User: The site here is chemically mixed: oily patches on strands (L33, A56, I58) beside a tyrosine, Y19, with acids (D37, D40, D50, D53) and bases (R26, K82, R97) around them. A binder has to cover the oily part without stranding charges. The target is a DUF2185 domain-containing protein from a Planctomycetota bacterium, and the binder is a nanobody.
Target sequence: MSDHSTVWPFDEPSNVAVYTSTHVMRAGLPVLLVTHDDGDGAWQFHYGGDVEDVDAMIVALASVLKLHPELSELADLPYGWKAERESPEHPWVRKPRVDS
Starting nanobody sequence: QVQLVESGGGLVQAGGSLRLSCAASGRTDSILAVGWFRQAPGKERDIVAAIELYGDSTYYADSVKGRFTISRDNAKNTVYLQMNSLKPEDTAVYYCNAALKSDNTRGFSSSWGQGTQVTVSS

Structure prediction before any mutation:
Amino acid sequence: MSDHSTVWPFDEPSNVAVYTSTHVMRAGLPVLLVTHDDGDGAWQFHYGGDVEDVDAMIVALASVLKLHPELSELADLPYGWKAERESPEHPWVRKPRVDS
Amino acid sequence: QVQLVESGGGLVQAGGSLRLSCAASGRTDSILAVGWFRQAPGKERDIVAAIELYGDSTYYADSVKGRFTISRDNAKNTVYLQMNSLKPEDTAVYYCNAALKSDNTRGFSSSWGQGTQVTVSS
């Protein structure tokens, strides 16, 4: 029996690799930028500011959702799109990525 | 830009060892982190181990701690997964994945390998 006995919200499995940074996973900063890349279908979760090479992390999708469960609302973000918000109190704005 | 090729899989008896390699080519100076993942038939793909190349931090899933070791070699173009004390439940296709530096300073790009089969017989 899994820890999420209800429906898992993403098309990808809970243990799929996702990219994030120490800002999100270790410093506790909110997620303000989410991308669903059209090249390999990878998800990224970022605090919205600049990230440095030393901040890069690969984790399971479920690990990010455990810290930030509100991100489940973005499970339907299409391939090649991003979502941004100014703060956790602001709504997400979704748009196609211009760099793909 | 970056291509990843896994090798070193095979059939091994329980208690045995295998060393997996994730060989990178192309713009290998862009690699920031590498993870090993595995997927058994009918199961979700699980993170196994990861290494952050600039920070030198490592991560291991609880199920492999003390048995598996992730490491890097050859000017950081190859990442290894040394798998000791193998169990039948370690049977899976093993994939490597890389987080890559990108022009977008707020995020990363990524690359997956095609996978290598590990089969542990009882």

Advisor: Number both chains sequentially from the first residue shown. Structures and binding outcomes alike are computer estimates; none of this has been measured. Each trial is compared with the parent sequence, meaning the best design so far.

User: Before I put L32K+Y54F on the order sheet, tell me: does it hurt binding to the target? L32 is in CDR1 and Y54 in CDR2.

Advisor: Yes, binding is predicted to suffer, so the parent sequence stays. L32 packs against the target's D53 and A56, and Y54 against D53 and V54. The model gives no reliable placement for the double variant, so the new contacts can't be read. K32 could in principle attract D53, but it also puts a charge where an oily side chain met A56, which may be part of the cost.

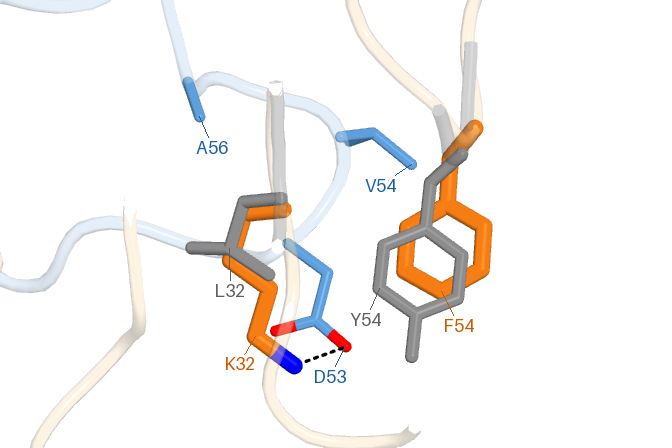
L32K and Y54F near the target's D53, V54 and A56, with old side chains gray, new ones orange and target residues blue. In every panel, a dashed line is a polar contact in that particular model; the text follows the consensus of the predictions, so the two can differ.

User: If we make Y54W+S109F, do we lose affinity? That is a bigger ring in CDR2 and a new ring in CDR3.

Advisor: Yes, predicted affinity falls, and neither swap is kept. Y54 rests on the target's D53 and V54, while S109 only grazes Q44. Again the variant has no dependable modelled pose, so the contacts don't explain the loss. Both new side chains are larger, and one or both may fit poorly.

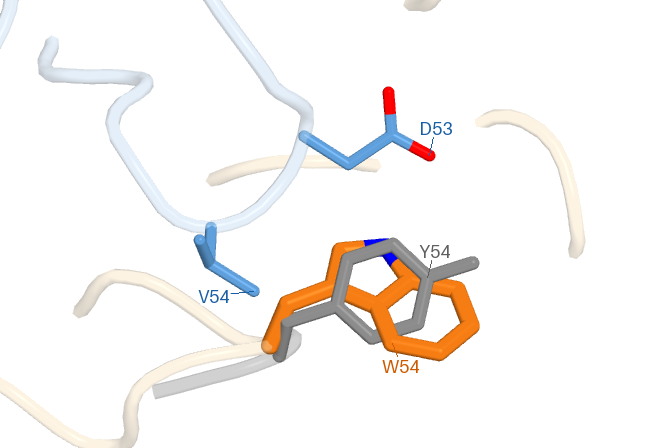
Y54W near the target's D53 and V54.

User: Would the E52L+F108W variant hurt the binder's grip on the target? One swap is in CDR2, the other in CDR3.

Advisor: Yes, it is predicted to weaken binding; the parent sequence is unchanged. E52 forms a salt bridge with the target's R26 and packs on M57. F108 packs on H46, V51 and A56, and its backbone hydrogen-bonds to Q44. The variant's pose is too uncertain to show what replaces these. One plausible cost is that leucine at 52 has no polar group to offer, but the trial can't separate that from the larger ring at 108.

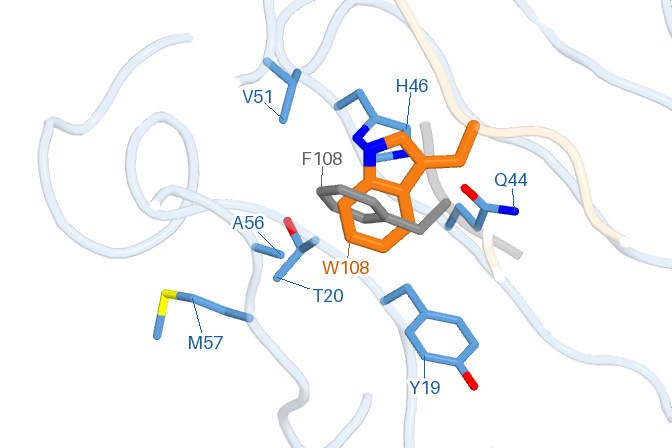
F108W near the target's Y19, T20, Q44, H46, V51, A56 and M57.

User: After G107L+S110R, how well does this binder bind? Both positions are in CDR3.

Advisor: Probably far better than before, so both swaps enter the parent sequence. G107 makes only slight contact with the target, whereas L107 packs on L33, T35, Q44 and H46. S110 touches Y19 and hydrogen-bonds to D40; R110 keeps the Y19 contact and forms salt bridges with both D37 and D40. The binder's I47, in the framework, also gains a backbone-to-backbone hydrogen bond with N15 and packing on I58 and A60. Added oily contact and a positive charge facing two acids both suit this site, though the trial doesn't divide the credit.

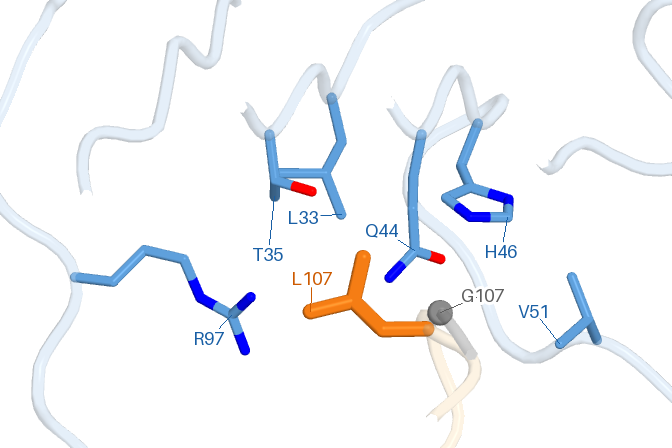
G107L near the target's L33, T35, Q44, H46, V51 and R97.

User: Before I put T105P+R110S on the order sheet, tell me: does it hurt binding to the target? It returns 110 to serine and puts a proline elsewhere in CDR3.

Advisor: Yes, binding is predicted to suffer badly, and the parent sequence keeps T105 and R110. S110 still packs on Y19 and hydrogen-bonds to D40, but the salt bridges to D37 and D40 are gone. P105 loses the threonine's hydrogen bond to D50 while keeping its packing there and its backbone pairing with V51. I47 also loses its N15 hydrogen bond and its I58 contact. Losing the positive charge beside two acids is a likely contributor, but T105P could share the blame.

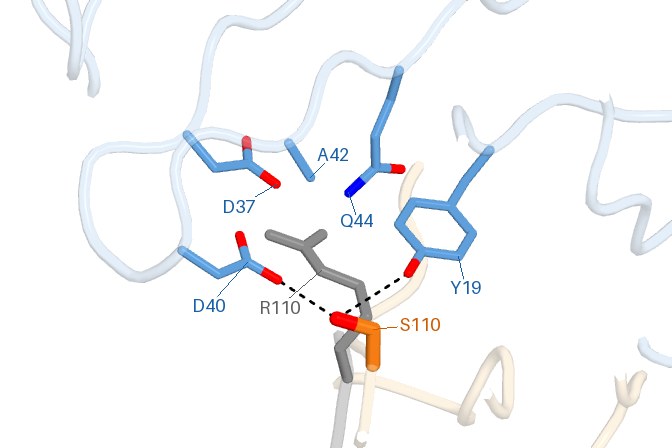
R110S near the target's Y19, D37, D40, A42 and Q44.

User: If we make E52R+T105P, do we lose affinity? This reverses the charge at 52 and tries the proline again, now with R110 in place.

Advisor: No, we are predicted to gain it, and both swaps join the parent sequence. E52's salt bridge with R26 disappears, and R52 sits near that like-charged residue. In return, R52's side chain hydrogen-bonds to the backbone of the target's V54 and A56, and packs on A56 and M57. P105 again gives up the side-chain bond to D50 but keeps the backbone pairing with V51. The new hydrogen bonds may outweigh the repulsion from R26; how much P105 adds is unclear.

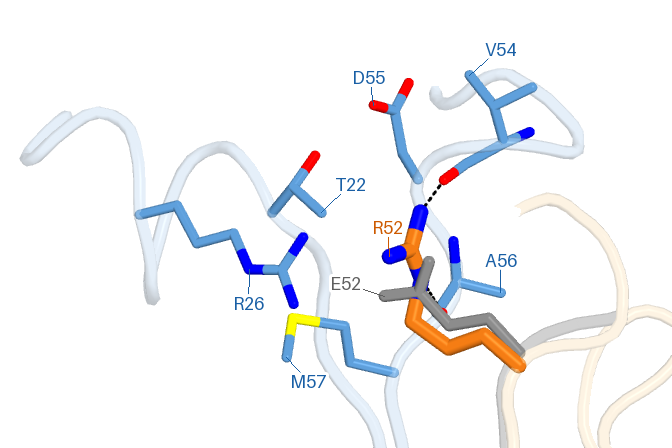
E52R near the target's T22, R26, V54, D55, A56 and M57.

User: Would the P105Y+L107E variant hurt the binder's grip on the target? Both swaps are in CDR3.

Advisor: Yes, it is predicted to weaken binding, and the parent sequence stands. Y105 retains P105's contacts: packing on D50 and the backbone pairing with V51. The larger change is at 107, where the leucine's packing on L33, T35 and Q44 is lost. E107 gains a salt bridge with R97 but lies near D37, another acid. The binder's R106 also loses its packing on G48. Trading oily contact for a charge with mixed neighbors probably hurts, though Y105 isn't cleared.

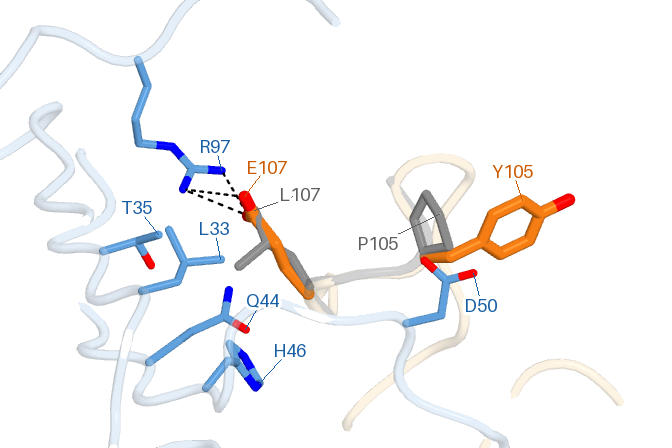
L107E and P105Y near the target's L33, T35, Q44, H46, D50 and R97.

User: After A99V+K101R, how well does this binder bind? These are two conservative swaps in CDR3.

Advisor: Probably about as well as before, so the parent sequence isn't changed. V99 packs on the target's Y19 and I58 just as A99 does. R101 keeps the salt bridge and packing that K101 has with D53. Each swap preserves the character of its side chain, which fits the flat result.

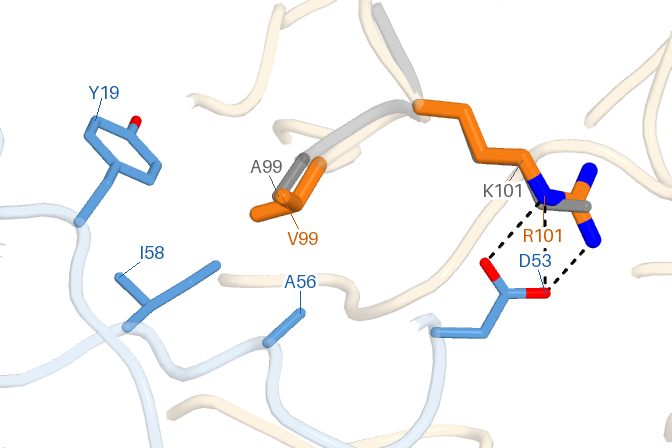
A99V and K101R near the target's Y19, D53, A56 and I58.

User: Before I put N97L+N104D on the order sheet, tell me: does it hurt binding to the target? Both are asparagines in CDR3.

Advisor: No, it is predicted to help, and both swaps are carried forward. N97 packs on Y19 and hydrogen-bonds to it; L97 drops that bond but packs on both Y19 and I58. Position 104 has no steady contact with the target before or after. There are losses elsewhere: F37 leaves A17, R106 loses its hydrogen bond to the backbone of G48, and W112 loses one to D40. R110 also ends up near the like-charged R97. Oily contact with I58 may be worth more than the lost bonds, but N104D hasn't been tested apart from it.

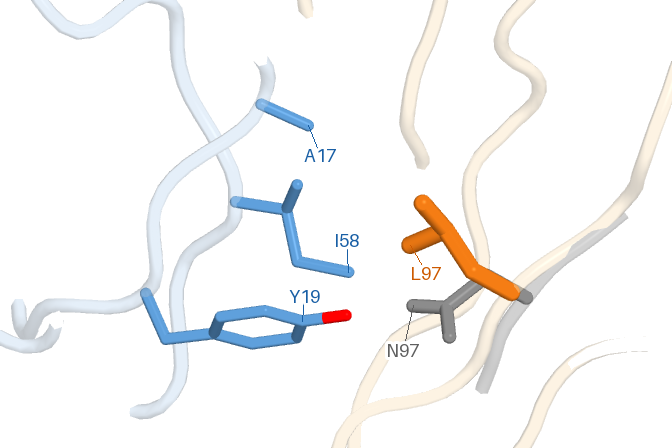
N97L near the target's A17, Y19 and I58.

User: If we make R52W+R110V, do we lose affinity? Both arginines would become uncharged.

Advisor: Yes, predicted affinity falls sharply, and both arginines stay in the parent sequence. W52 packs on R26, A56 and M57 but loses the hydrogen bonds to the backbone of V54 and A56. V110 keeps only the Y19 contact, without the salt bridges to D37 and D40. The likely reason is that oily side chains can't replace the arginines' polar contacts, though the two losses can't be weighed separately.

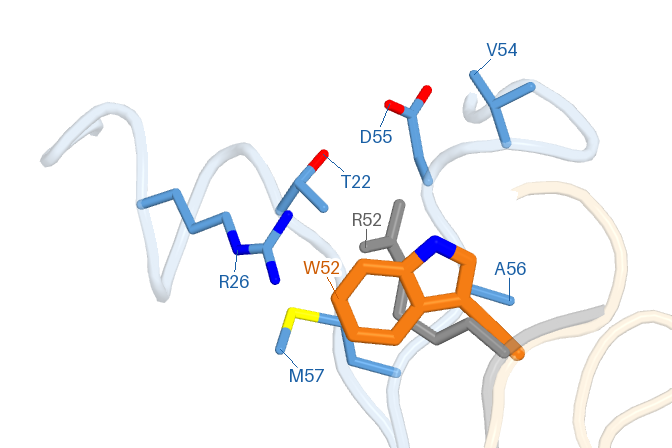
R52W near the target's T22, R26, V54, D55, A56 and M57.

User: Would the R106I+F108L variant hurt the binder's grip on the target? Both swaps are in CDR3.

Advisor: Yes, it is predicted to weaken binding, so neither is kept. R106 forms a salt bridge with the target's E84 and packs on L33, G48 and G49, despite sitting near the like-charged K82. I106 keeps only the L33 and G49 packing. L108 retains the backbone hydrogen bond to Q44 and the contacts with H46 and A56, but loses V51. R52 also drops its bond to the backbone of A56. The missing charge at 106 and the smaller oily surface at 108 could each contribute.

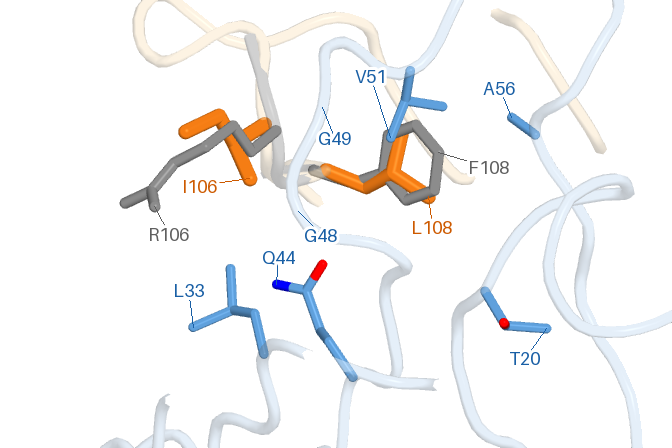
R106I and F108L near the target's T20, L33, Q44, G48, G49, V51 and A56.

User: After G55S+A99Q, how well does this binder bind? One swap is in CDR2, the other in CDR3.

Advisor: Probably far less well than before; the parent sequence keeps G55 and A99. On contacts alone this is surprising. Q99 still packs on Y19 and I58, and adds A56 and a hydrogen bond to the backbone of M57. S55 has no steady contact, where G55 just brushes V54. Elsewhere, L97 loses its hold on I58. The contact list doesn't account for so large a drop, though a bulkier polar side chain may be costly among oily neighbors.

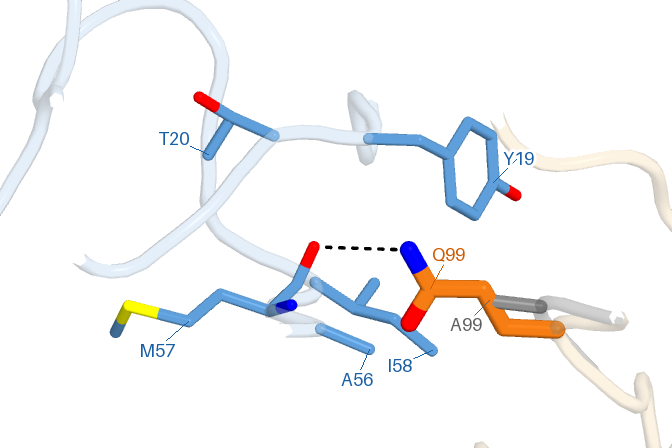
A99Q near the target's Y19, T20, A56, M57 and I58.

User: Before I put L32P+G35A on the order sheet, tell me: does it hurt binding to the target? Both positions are in CDR1.

Advisor: Yes, binding is predicted to suffer, and the parent sequence stays put. Locally little is lost: P32 still packs on D53 and A56, and A35 gains packing on I58. The binder's D56 even forms a salt bridge with the target's R26. But Y54 loses D53, Y59 loses V59, and L97 loses I58. The swaps may disturb neighboring parts of the binder, but these contacts don't settle the cause.

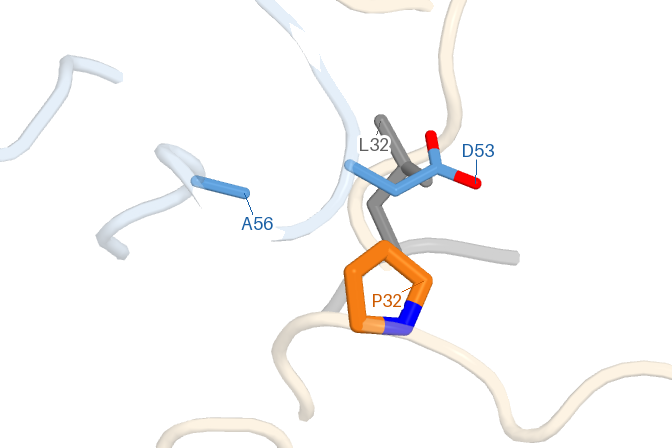
L32P near the target's D53 and A56.

User: If we make A50M+F108K, do we lose affinity? A50 is in CDR2, F108 in CDR3.

Advisor: Yes, the predicted loss is large, and neither swap is kept. A50 packs on I58; F108 packs on H46, V51 and A56. The variant has no trustworthy modelled pose, so its own contacts are unknown. Placing lysine's charge where a phenylalanine covers V51 and A56 is a plausible cause, but the longer side chain at 50 may matter too.

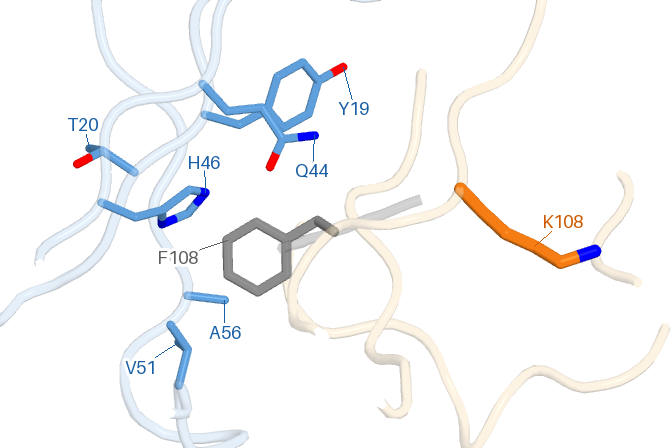
F108K, laid onto the earlier design's pose, near the target's Y19, T20, Q44, H46, V51 and A56.

User: Would the P105G+R106Y variant hurt the binder's grip on the target? These are neighbors in CDR3.

Advisor: Yes, it is predicted to weaken binding greatly, so P105 and R106 remain. G105 keeps the backbone pairing with V51 but not the packing on D50. Y106 still packs on L33 and its backbone hydrogen-bonds to H46, yet the salt bridge to E84 and the contacts with G48 and G49 are lost. L97 also leaves I58, and L107 leaves L33. Loss of the positive charge facing E84 is a reasonable suspect, with P105G a possible partner.

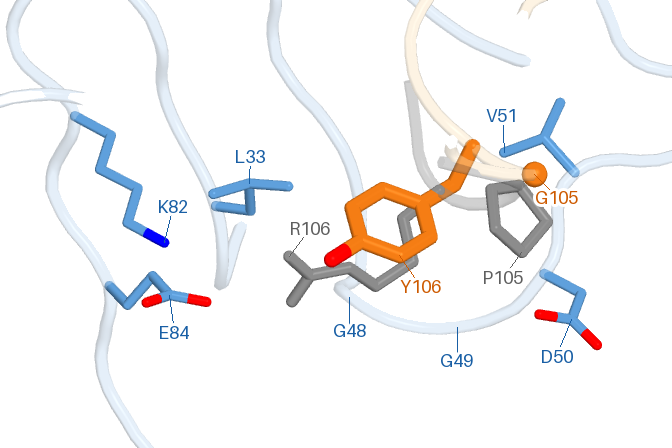
R106Y and P105G near the target's L33, G48, G49, D50, V51, K82 and E84.

User: After G55T+R110S, how well does this binder bind? That is serine at 110 again, with a different companion.

Advisor: Probably less well than before, and the parent sequence keeps G55 and R110. T55 merely grazes V54, as G55 does. S110 packs on Y19 and hydrogen-bonds to D40, but the salt bridges to D37 and D40 are gone. Y54 gains a hydrogen bond to D53, and Y59 one to the backbone of A60, without rescuing the prediction. R110S has now accompanied a predicted loss twice, which makes the missing charge a stronger suspect, though still not an isolated one.

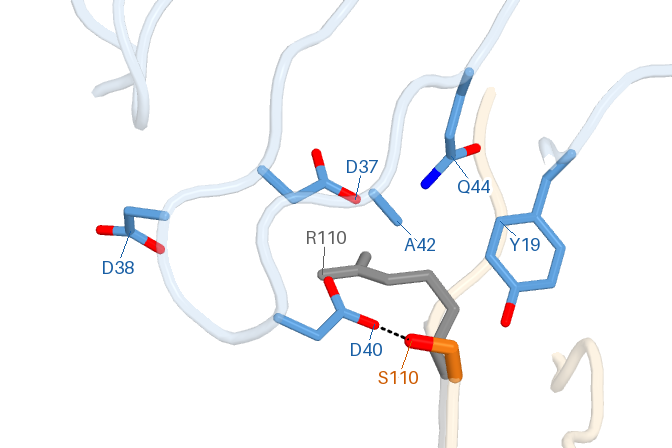
R110S near the target's Y19, D37, D38, D40, A42 and Q44.

User: Before I put L97N+R106Y on the order sheet, tell me: does it hurt binding to the target? It restores the original asparagine at 97 and repeats the tyrosine at 106.

Advisor: Yes, binding is predicted to suffer severely, so L97 and R106 stay. N97 regains its hydrogen bond to Y19 but loses the packing on I58. Y106 packs on G48, G49 and D50, but loses L33 and the salt bridge to E84. Both changes point the same way: less oily contact at 97 and no charge to meet E84 at 106. Their shares can't be separated.

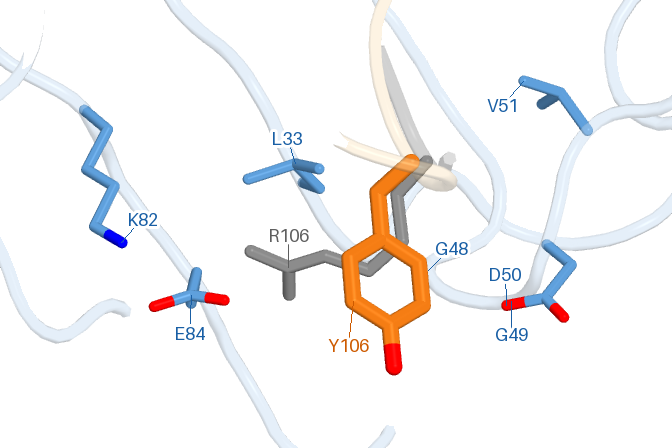
R106Y near the target's L33, G48, G49, D50, V51, K82 and E84.

User: So where does the parent sequence end up?

Advisor: It carries E52R, N97L, N104D, T105P, G107L and S110R, and is predicted to bind far better than the starting design, with a confidently modelled interface.
Final nanobody sequence: QVQLVESGGGLVQAGGSLRLSCAASGRTDSILAVGWFRQAPGKERDIVAAIRLYGDSTYYADSVKGRFTISRDNAKNTVYLQMNSLKPEDTAVYYCLAALKSDDPRLFSRSWGQGTQVTVSS

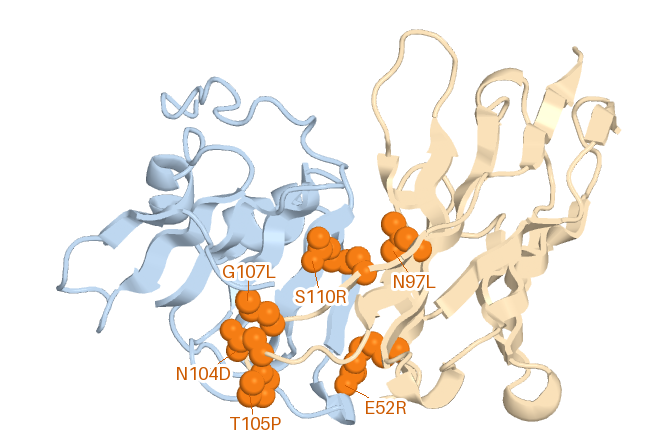
The whole final complex, with the target pale blue, the binder pale orange and the side chains that differ from the start shown as orange spheres.

User: What does this target want from a binder?

Advisor: The predictions favor an oily center with well-placed positive charges around it. CDR3 carries much of it. Leucine suits 97, against Y19 and I58, and 107, against L33, T35 and H46. At 108, phenylalanine is favored over tryptophan, leucine or lysine, and at 99 a small oily residue: alanine and valine look equivalent, while glutamine came with a large predicted loss.

Arginine looks best at 110, facing D37 and D40, and at 106, facing E84. At 101, lysine or arginine can pair with D53. In CDR2, R52 does well by hydrogen-bonding to the backbone of V54 and A56, even beside R26; leucine and tryptophan there both came with losses.

Position 105 is less clear: proline appears in both a losing and a winning pair, though tyrosine and glycine fared worse. L32, A50, Y54 and G55 are best left alone, since every pair that changed one of them was predicted to lose.

What to avoid is removing the arginines at 106 and 110, or putting charged or polar side chains at the oily positions 97, 99, 107 and 108. Nearly all of this comes from paired swaps, so single swaps at 97, 105, 107 and 110 would be the most informative next check.